# Nanobody recognition of a peptidase A2 domain-containing protein

The target is a peptidase A2 domain-containing protein from Candidatus Pacearchaeota.

Target sequence: MEVYEFAGDLRVMAHFILRVEELSRFVPINAIVDTGSPITLIGPLDTKKMRISKIQLKKLDGRHKPVNIGGGKIKTKIIEKSKLKFGNEFEVEMPVEIPIEDEDNPTQPSLLGVDFMLTTKAKLFFDPHKKEAYFEIED

Starting nanobody, numbered sequentially along the chain: QVQLQESGGGLVQAGGSLRLSCAASGNNIIGYGMGWYRQAPGKEREFVAGIYEGITIEADSVKGRFTISRDNAKNTVYLQMNSLKPEDTAVYYCAAKDYDELTEYWGQGTQVTVSS

This is the structural model for those sequences.
């Protein structure tokens, strides 16, 4: 993970390769590590890299109610089985979500949310003074 | 504009090995997501292996048997296929993906046939 200054704000960023079994594609993602998000969200710009067809999109289950993320509520579709690969050393299989209404926030960044941390039992260490951040994963 | 040319396909006995090559021309492949895909008769094309910025990923069906690699100096991507099975029989395609321009370039494919 890296700590970036972006638009005057420090961000904890994670880089991973996303592969969705149903789509036969792999996509590089730069995501904000966001303890304010209960979900891992693939933002609208990164979703375009996935090139999801309308037929594929209709097959995905949507959330009944919008989900709260730190910047507001969004409606999403859920991709139940995705692989997130961080470097060549770590990989996790977990759901990710894509926005349905990306016209409202077309620049919404991708988020690596609390669902990732719960799934992997990761502990986030963040020292903004030293511009250091990392996950510690024990099991 | 990237042109991709696959080579190295052929007939091999089960348990054998093949190495596929994908030579790129027209532009260098640095910065592209490079991948191998395959399509068996009557089936949809499926992902086999990919590489982006030194990070490799393989489909579960080939994990531990196939290895993707890249030689930027030769502008070439490779697929080392070991422990081949009859179900690996397919046309194998190389693809280059520009995630910034959302464009994809595909080769014409090379046939791999694994006999029992």
């Amino acid at each position: 993970m890296e700590v970036y200054e972006f638009a005057g704000d420090l961000r904890v960023m994670a880089h991973f390769i996303l592969r969705v079994e149903e789509l036969s594609r792999f996509v590089p993602i730069n995501a904000i590590v966001d303890t304010g998000s209960p979900i891992t969200l693939i933002g609208p710009l990164d979703t375009k890299k996935m090139r999801i067809s309308k037929i594929q999109l209709k097959k995905l289950d949507g959330r009944h109610k919008p989900v709260n993320i730190g910047g507001g509520k969004i409606k999403t579709k859920i991709i139940e089985k995705s692989k997130l690969k961080f470097g060549n050393e770590f990989e996790v299989e977990m759901p990710v979500e894509i926005p349905i209404e990306d016209e409202d926030n077309p620049t919404q960044p991708s988020l690596l949310g609390v669902d990732f941390m719960l799934t992997t039992k990761a502990k986030l260490f963040f020292d903004p003074h030293k511009k250091e951040a990392y996950f510690e994963i024990e099991d | 504009q990237v042109q991709l040319q696959e080579s190295g396909g052929g007939l091999v006995q089960a348990g054998g090995s093949l190495r596929l090559s994908c030579a790129a021309s027209g532009n260098n492949i640095i910065g592209y997501g490079m991948g191998w895909y395959r399509q068996a008769p009557g089936k949809e094309r499926e992902f086999v292996a990919g590489i982006y910025e030194g990070i490799t990923i393989e489909a579960d069906s080939v994990k531990g048997r196939f290895t993707i690699s890249r030689d930027n100096a030769k502008n070439t991507v490779y697929l080392q296929m070991n422990s081949l099975k009859p179900e690996d029989t397919a046309v194998y395609y190389c693809a280059a993906k520009d995630y910034d321009e959302l464009t994809e370039y595909w080769g014409q494919g090379t046939q791999v046939t694994v006999s029992s």

All structures and binding effects described here are predicted by computation, not measured in a laboratory.

## 1. Positions 54, 55 and 99

The mutant with G to E at position 54, I to K at 55 and Y to M at 99, set against the starting design, is predicted to be a far weaker binder. It has no reliable pose, so only the original contacts offer clues. In CDR2, the G54 backbone hydrogen-bonds to target N88, while I55 lies against target I17, K85 and G87. In CDR3, Y99 hydrogen-bonds to the backbone of target F26 and touches V27, P28 and K49. Lysine may be unwelcome near target K85, and methionine lacks tyrosine's ring and hydroxyl, but these effects cannot be separated.

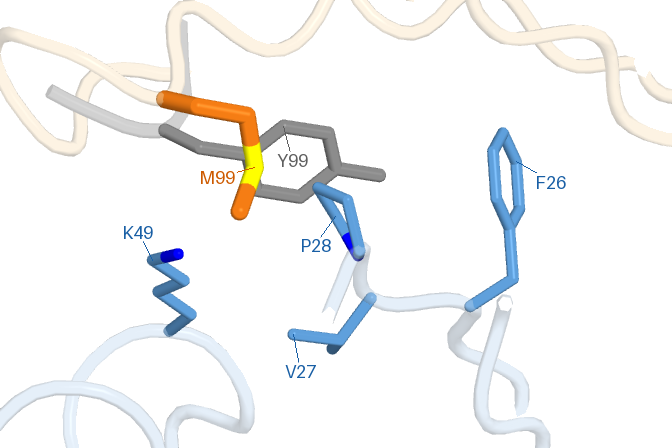
Y to M at position 99, overlaid on the earlier pose near target F26, V27, P28 and K49, with the old side chain gray, the new one orange and target residues blue. Each close-up shows one of several predicted models, with close polar atoms joined by dashes; the description keeps to bonds found in a majority of the models.

## 2. Positions 51 and 104

For I to S at position 51 with E to L at 104, the computed result is much weaker binding. No dependable pose emerges. Binder I51 only grazes target F26, whereas E104 in CDR3 forms salt bridges with target R25 and R51. Leucine cannot pair with these arginines, a plausible cause, though serine might also unsettle CDR2.

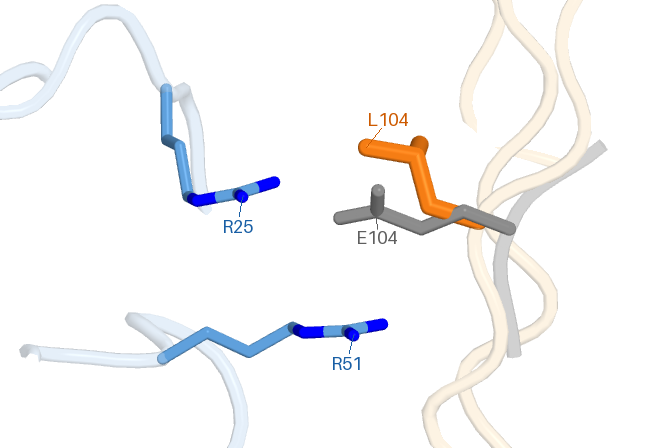
E to L at position 104, overlaid on the earlier pose beside target R25 and R51.

## 3. Positions 57, 99 and 104

The combination of I to Q at position 57, Y to D at 99 and E to D at 104 underperforms the incumbent, still the starting design, by a wide predicted margin. Its placement is uncertain. Binder I57 normally covers target I17, R19 and F26, a largely nonpolar surface that probably suits glutamine poorly. The mutant also loses the Y99 ring and shortens the acid that reaches the target's arginines.

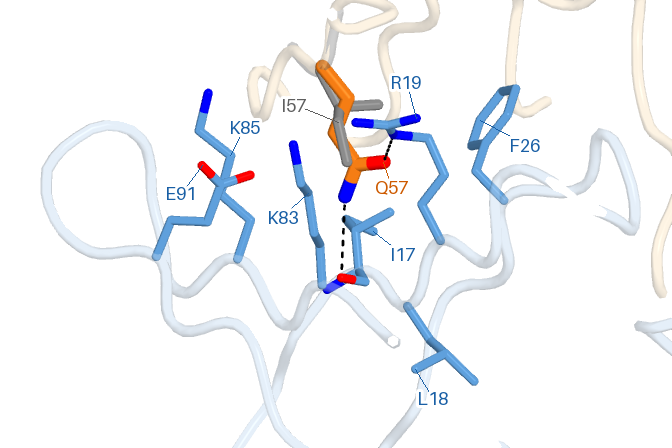
I to Q at position 57, with target residues including I17, R19 and F26.

## 4. Position 102

The L to D mutant at position 102 behaves in the prediction as a binder about equivalent to the incumbent. Leucine at this CDR3 position rests on the target's helical K48 and K49. Aspartate instead forms salt bridges with target R25 and R51, plus a backbone hydrogen bond to R51. Binder Y37 and K97 also gain contact with target S24, while F47 loses it. The new polar contacts seem merely to offset the lost packing, and the mutation is not kept.

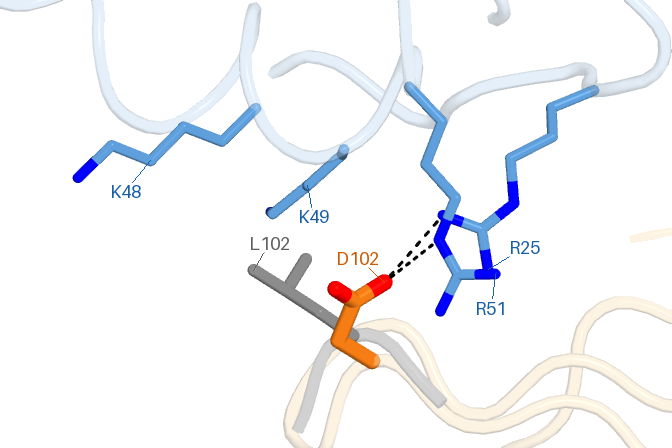
L to D at position 102, among target R25, K48, K49 and R51.

## 5. Positions 55 and 56

With I to V at position 55 and T to L at 56, the mutant is predicted to be a stronger binder than the incumbent. Valine still meets target I17, K85 and G87. Leucine gives up threonine's side-chain hydrogen bond to target N88 but retains the backbone bonds to K85 and N88, suggesting that the hydroxyl is dispensable.

Elsewhere, binder D60 gains a salt bridge with target R19, which binder I57 stops touching, and binder F47 gains a backbone hydrogen bond to target S24. The benefit may come from this small resettling. Both mutations are carried forward.

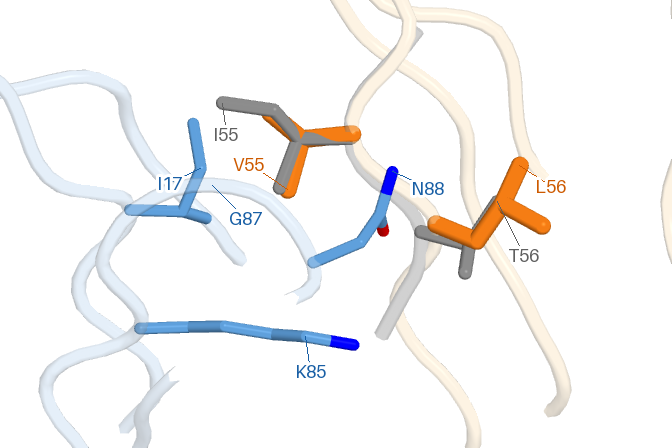
I to V at position 55 and T to L at 56, beside target I17, K85, G87 and N88.

## 6. Positions 55, 58 and 104

Computation gives much weaker binding for V to T at position 55, E to Q at 58 and E to P at 104. The nanobody docks differently. T55 leaves the patch around target I17 to touch L45 and K49, hydrogen-bonding to the latter. Q58 loses glutamate's marginal contact with target R19, and P104 merely brushes target N105 in place of the salt bridge to R51. Losing a nonpolar contact and a charge pair together may undermine the original pose.

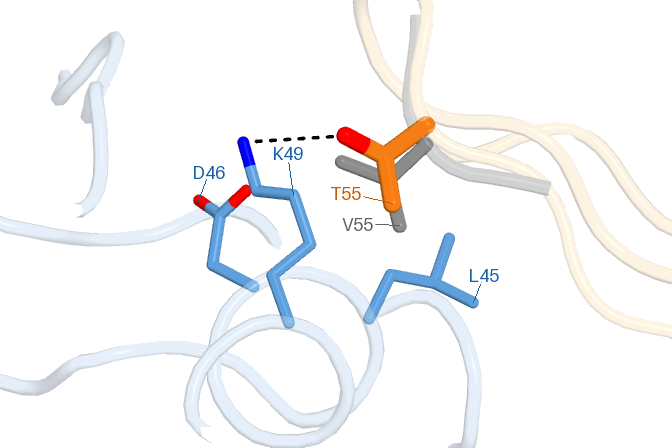
V to T at position 55, with the old binder overlaid on the new pose near target L45, D46 and K49.

## 7. Position 52

The mutation Y to R at position 52 falls far short of the incumbent in predicted binding. No convincing pose remains, and here a single mutation is responsible. Binder Y52, in CDR2, lies against I17 and P28 on the target's strands. A broad ring suits these nonpolar residues, whereas arginine presumably fits less well and brings positive charge to an already basic face.

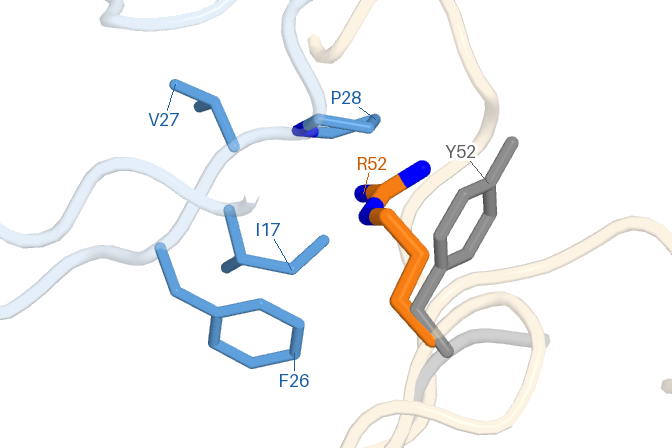
Y to R at position 52, overlaid on the earlier pose near target I17, F26, V27 and P28.

## 8. Positions 59 and 99

The mutant carrying A to L at position 59 and Y to N at 99 is modelled as a severely compromised binder. Its pose is unresolved. Binder A59 has only slight contact with target R19. Asparagine can form hydrogen bonds, but is probably too short to reach the backbone of target F26 while covering V27, P28 and K49 as tyrosine does. The added bulk at 59 could also contribute.

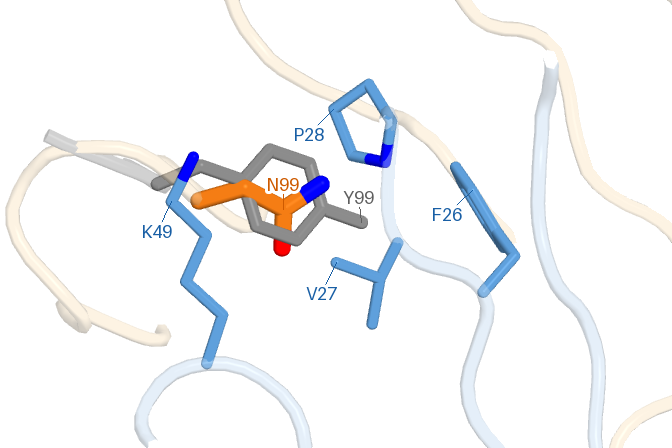
Y to N at position 99, near target F26, V27, P28 and K49.

## 9. Positions 56 and 57

Set against the incumbent, L to N at position 56 with I to W at 57 gives a far weaker predicted binder. N56 preserves the backbone bonds to target K85 and N88. W57 keeps contact with target I17 and F26 and extends to R19, whose salt bridge with binder D60 disappears. Tryptophan may crowd the site, but the contacts do not readily explain so large a loss.

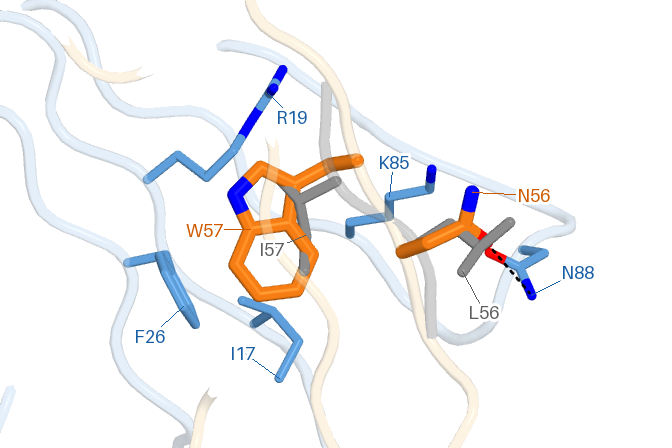
I to W at position 57 and L to N at 56, with target I17, R19, F26, K85 and N88.

## 10. Positions 52 and 58

For Y to N at position 52 with E to R at 58, computed binding is much weaker. The mutant cannot be placed with confidence. Asparagine removes the ring covering target I17 and P28, consistent with mutant 7. Arginine at 58 could additionally repel target R19, which the original glutamate just reaches.

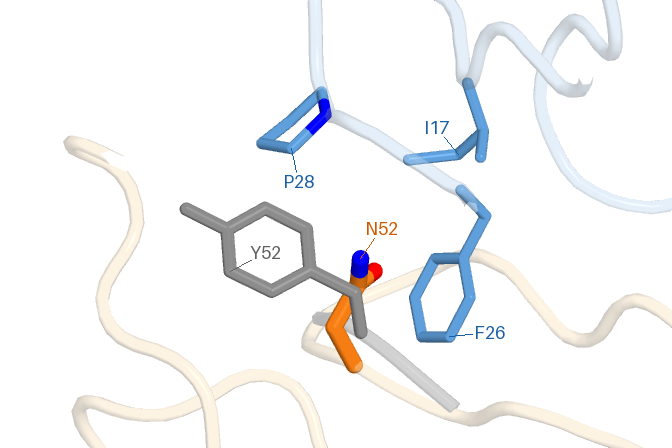
Y to N at position 52, overlaid on the earlier pose near target I17, F26 and P28.

## 11. Positions 57, 99 and 102

Together, I to E at position 57, Y to E at 99 and L to Y at 102 are predicted to underperform the incumbent greatly. No trustworthy pose is found. Glutamates replace the side chains that cover target I17, F26, V27 and P28, and a bulkier ring replaces the leucine against target K48 and K49. Even on a basic target, negative charge appears a poor substitute for nonpolar packing.

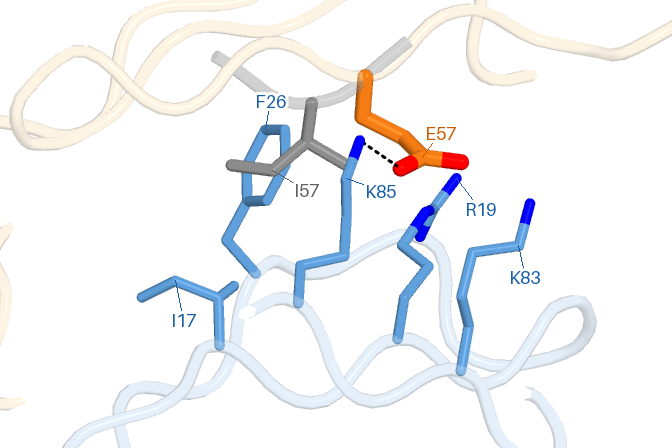
I to E at position 57, with target I17, R19, F26, K83 and K85.

## 12. Positions 50 and 57

The mutant with G to F at position 50 and I to S at 57 behaves computationally as a badly compromised binder. F50, in CDR2, presses on target F26, which glycine scarcely reaches. S57 keeps F26 but loses target I17. Binder F47 also parts from target S24, and binder D60 from target R19. The new ring may displace its neighbours, while serine leaves nonpolar surface uncovered.

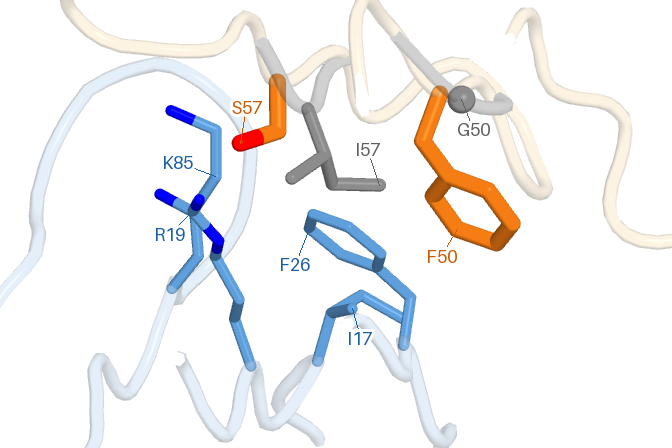
I to S at position 57 and G to F at 50, near target I17, R19, F26 and K85.

## 13. Position 97

The K to F mutant at position 97 is a stronger predicted binder than the incumbent. Lysine at this CDR3 position holds a positive charge close to target R25. Phenylalanine instead lies against both R25 and F26 of that target loop, so it probably relieves repulsion and adds packing at once. Framework Y37 gains packing and a hydrogen bond at target S24, while binder F47 loses its S24 contacts and binder D60 its bridge to target R19. The mutation is carried forward.

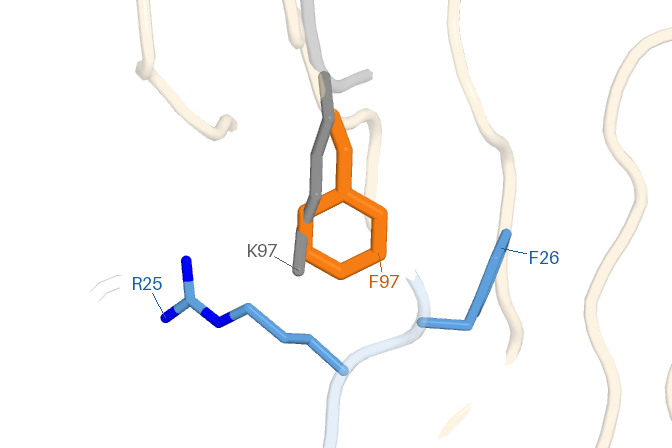
K to F at position 97, beside target R25 and F26.

## 14. Positions 54, 57 and 58

Tighter binding is computed for G to D at position 54, I to L at 57 and E to Y at 58. The local contacts hardly change: D54 keeps the backbone bond to target N88, L57 covers target I17 and F26, and Y58 only skims target R19.

In the framework, Y37 shifts its hydrogen bond from the backbone of target S24 to that of R25, and W106 gains contact with S24. However, binder E46 approaches the like-charged target E21, and binder V55 loses target K85. No single contact clearly explains the gain, and all three mutations are carried forward.

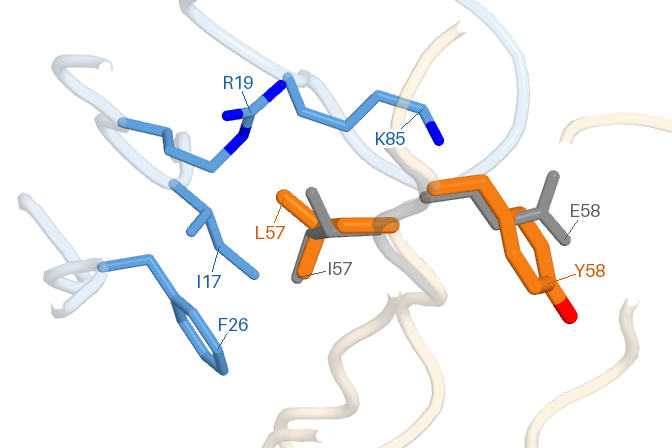
I to L at position 57 and E to Y at 58, near target I17, R19, F26 and K85.

## 15. Positions 50 and 99

The pairing of G to L at position 50 and Y to D at 99 trails the incumbent by a large predicted margin. L50 gains packing against target F26, but framework F47 loses it. D99 touches only target P28, giving up tyrosine's hydrogen bond and its contacts with F26, V27 and K49. Binder Y52 picks up target F26 and binder V55 regains target K85, apparently without making up the deficit.

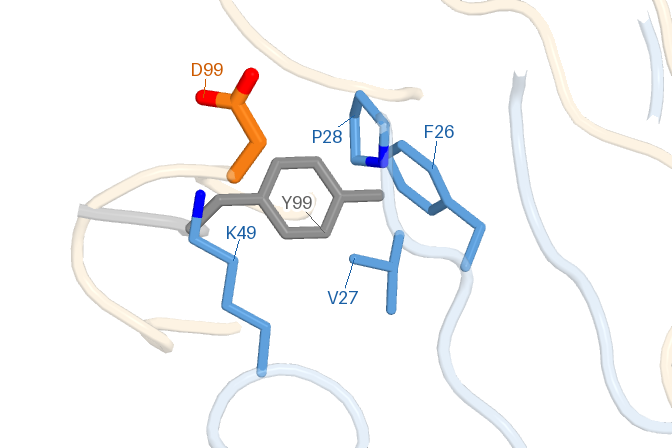
Y to D at position 99, near target F26, V27, P28 and K49.

## 16. Position 52

The mutation Y to R at position 52, now made in the current incumbent, yields a severely compromised binder in the prediction. As in mutant 7, no reliable pose is found. The intervening gains evidently cannot replace tyrosine's packing against target I17 and P28.

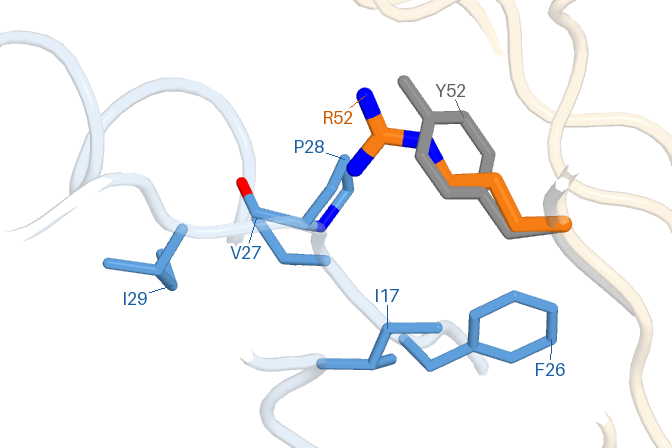
Y to R at position 52, overlaid on the earlier pose near target I17, F26, V27, P28 and I29.

## 17. Positions 59, 97 and 102

With A to L at position 59, F to L at 97 and L to D at 102, the mutant is predicted to be a weaker binder than the incumbent. L59 loses alanine's faint contact with target R19. L97 retains target R25 and F26 but not S24, which binder W106 also leaves. D102 trades packing on target K48 and K49 for a salt bridge with R25, and binder T103 gains a backbone bond to that arginine. Since aspartate at 102 is neutral in mutant 4, the other mutations are likelier causes, although the background differs.

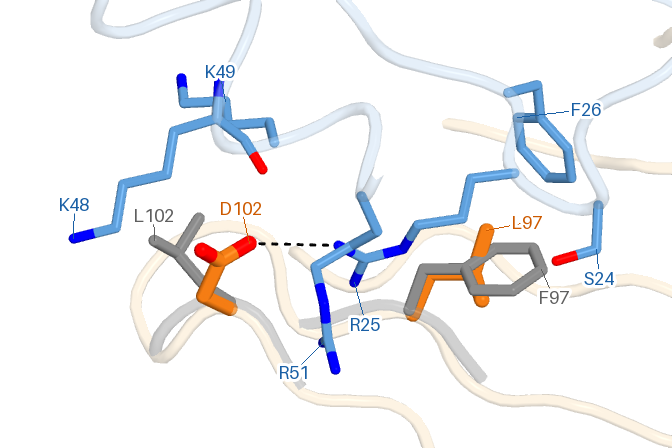
L to D at position 102 and F to L at 97, with target S24, R25, F26, K48, K49 and R51.

## What the predictions favor

The best design is mutant 14, which has a confidently modelled interface and is predicted to bind far better than the starting nanobody. It carries D54, V55, L56, L57, Y58 and F97.

Final sequence: QVQLQESGGGLVQAGGSLRLSCAASGNNIIGYGMGWYRQAPGKEREFVAGIYEDVLLYADSVKGRFTISRDNAKNTVYLQMNSLKPEDTAVYYCAAFDYDELTEYWGQGTQVTVSS

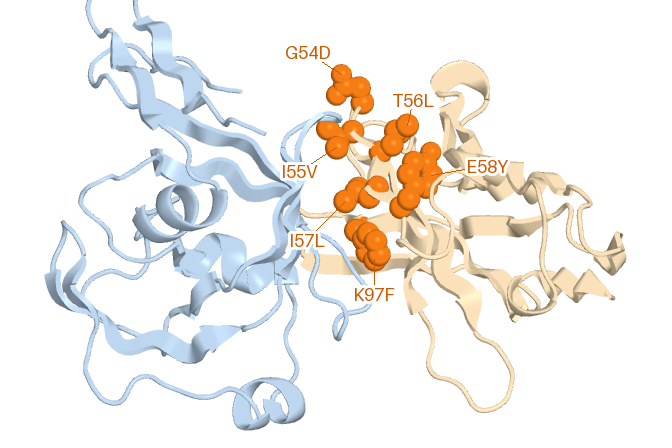
The final complex, with the target pale blue, the binder pale orange and side chains that differ from the start as orange spheres.

The predictions favor a binder that covers the nonpolar patch formed by target I17, F26 and P28. The clearest preferences, each isolated by a single mutation, are tyrosine over arginine at binder position 52 and phenylalanine over lysine at 97. Combined mutants also point to tyrosine at 99, for its reach and hydrogen bond, and to medium-sized aliphatic side chains at 55 and 57.

Around that patch, binder positions 54 and 56 hold target N88 and K85 through the backbone, and accept aspartate and leucine respectively. Binder E104 pairs with target R25 and R51, and D60 with target K83, while position 102 accepts leucine or aspartate. Framework Y37, F47 and W106 complete the contact with the target loop from S24 to F26.

The predictions disfavor positive charge at binder positions 52 and 97. With less certainty, because the mutations come in groups, they also disfavor polar side chains at 55 and 57, tryptophan at 57, bulk at 50 or 59, and replacement of Y99 or E104.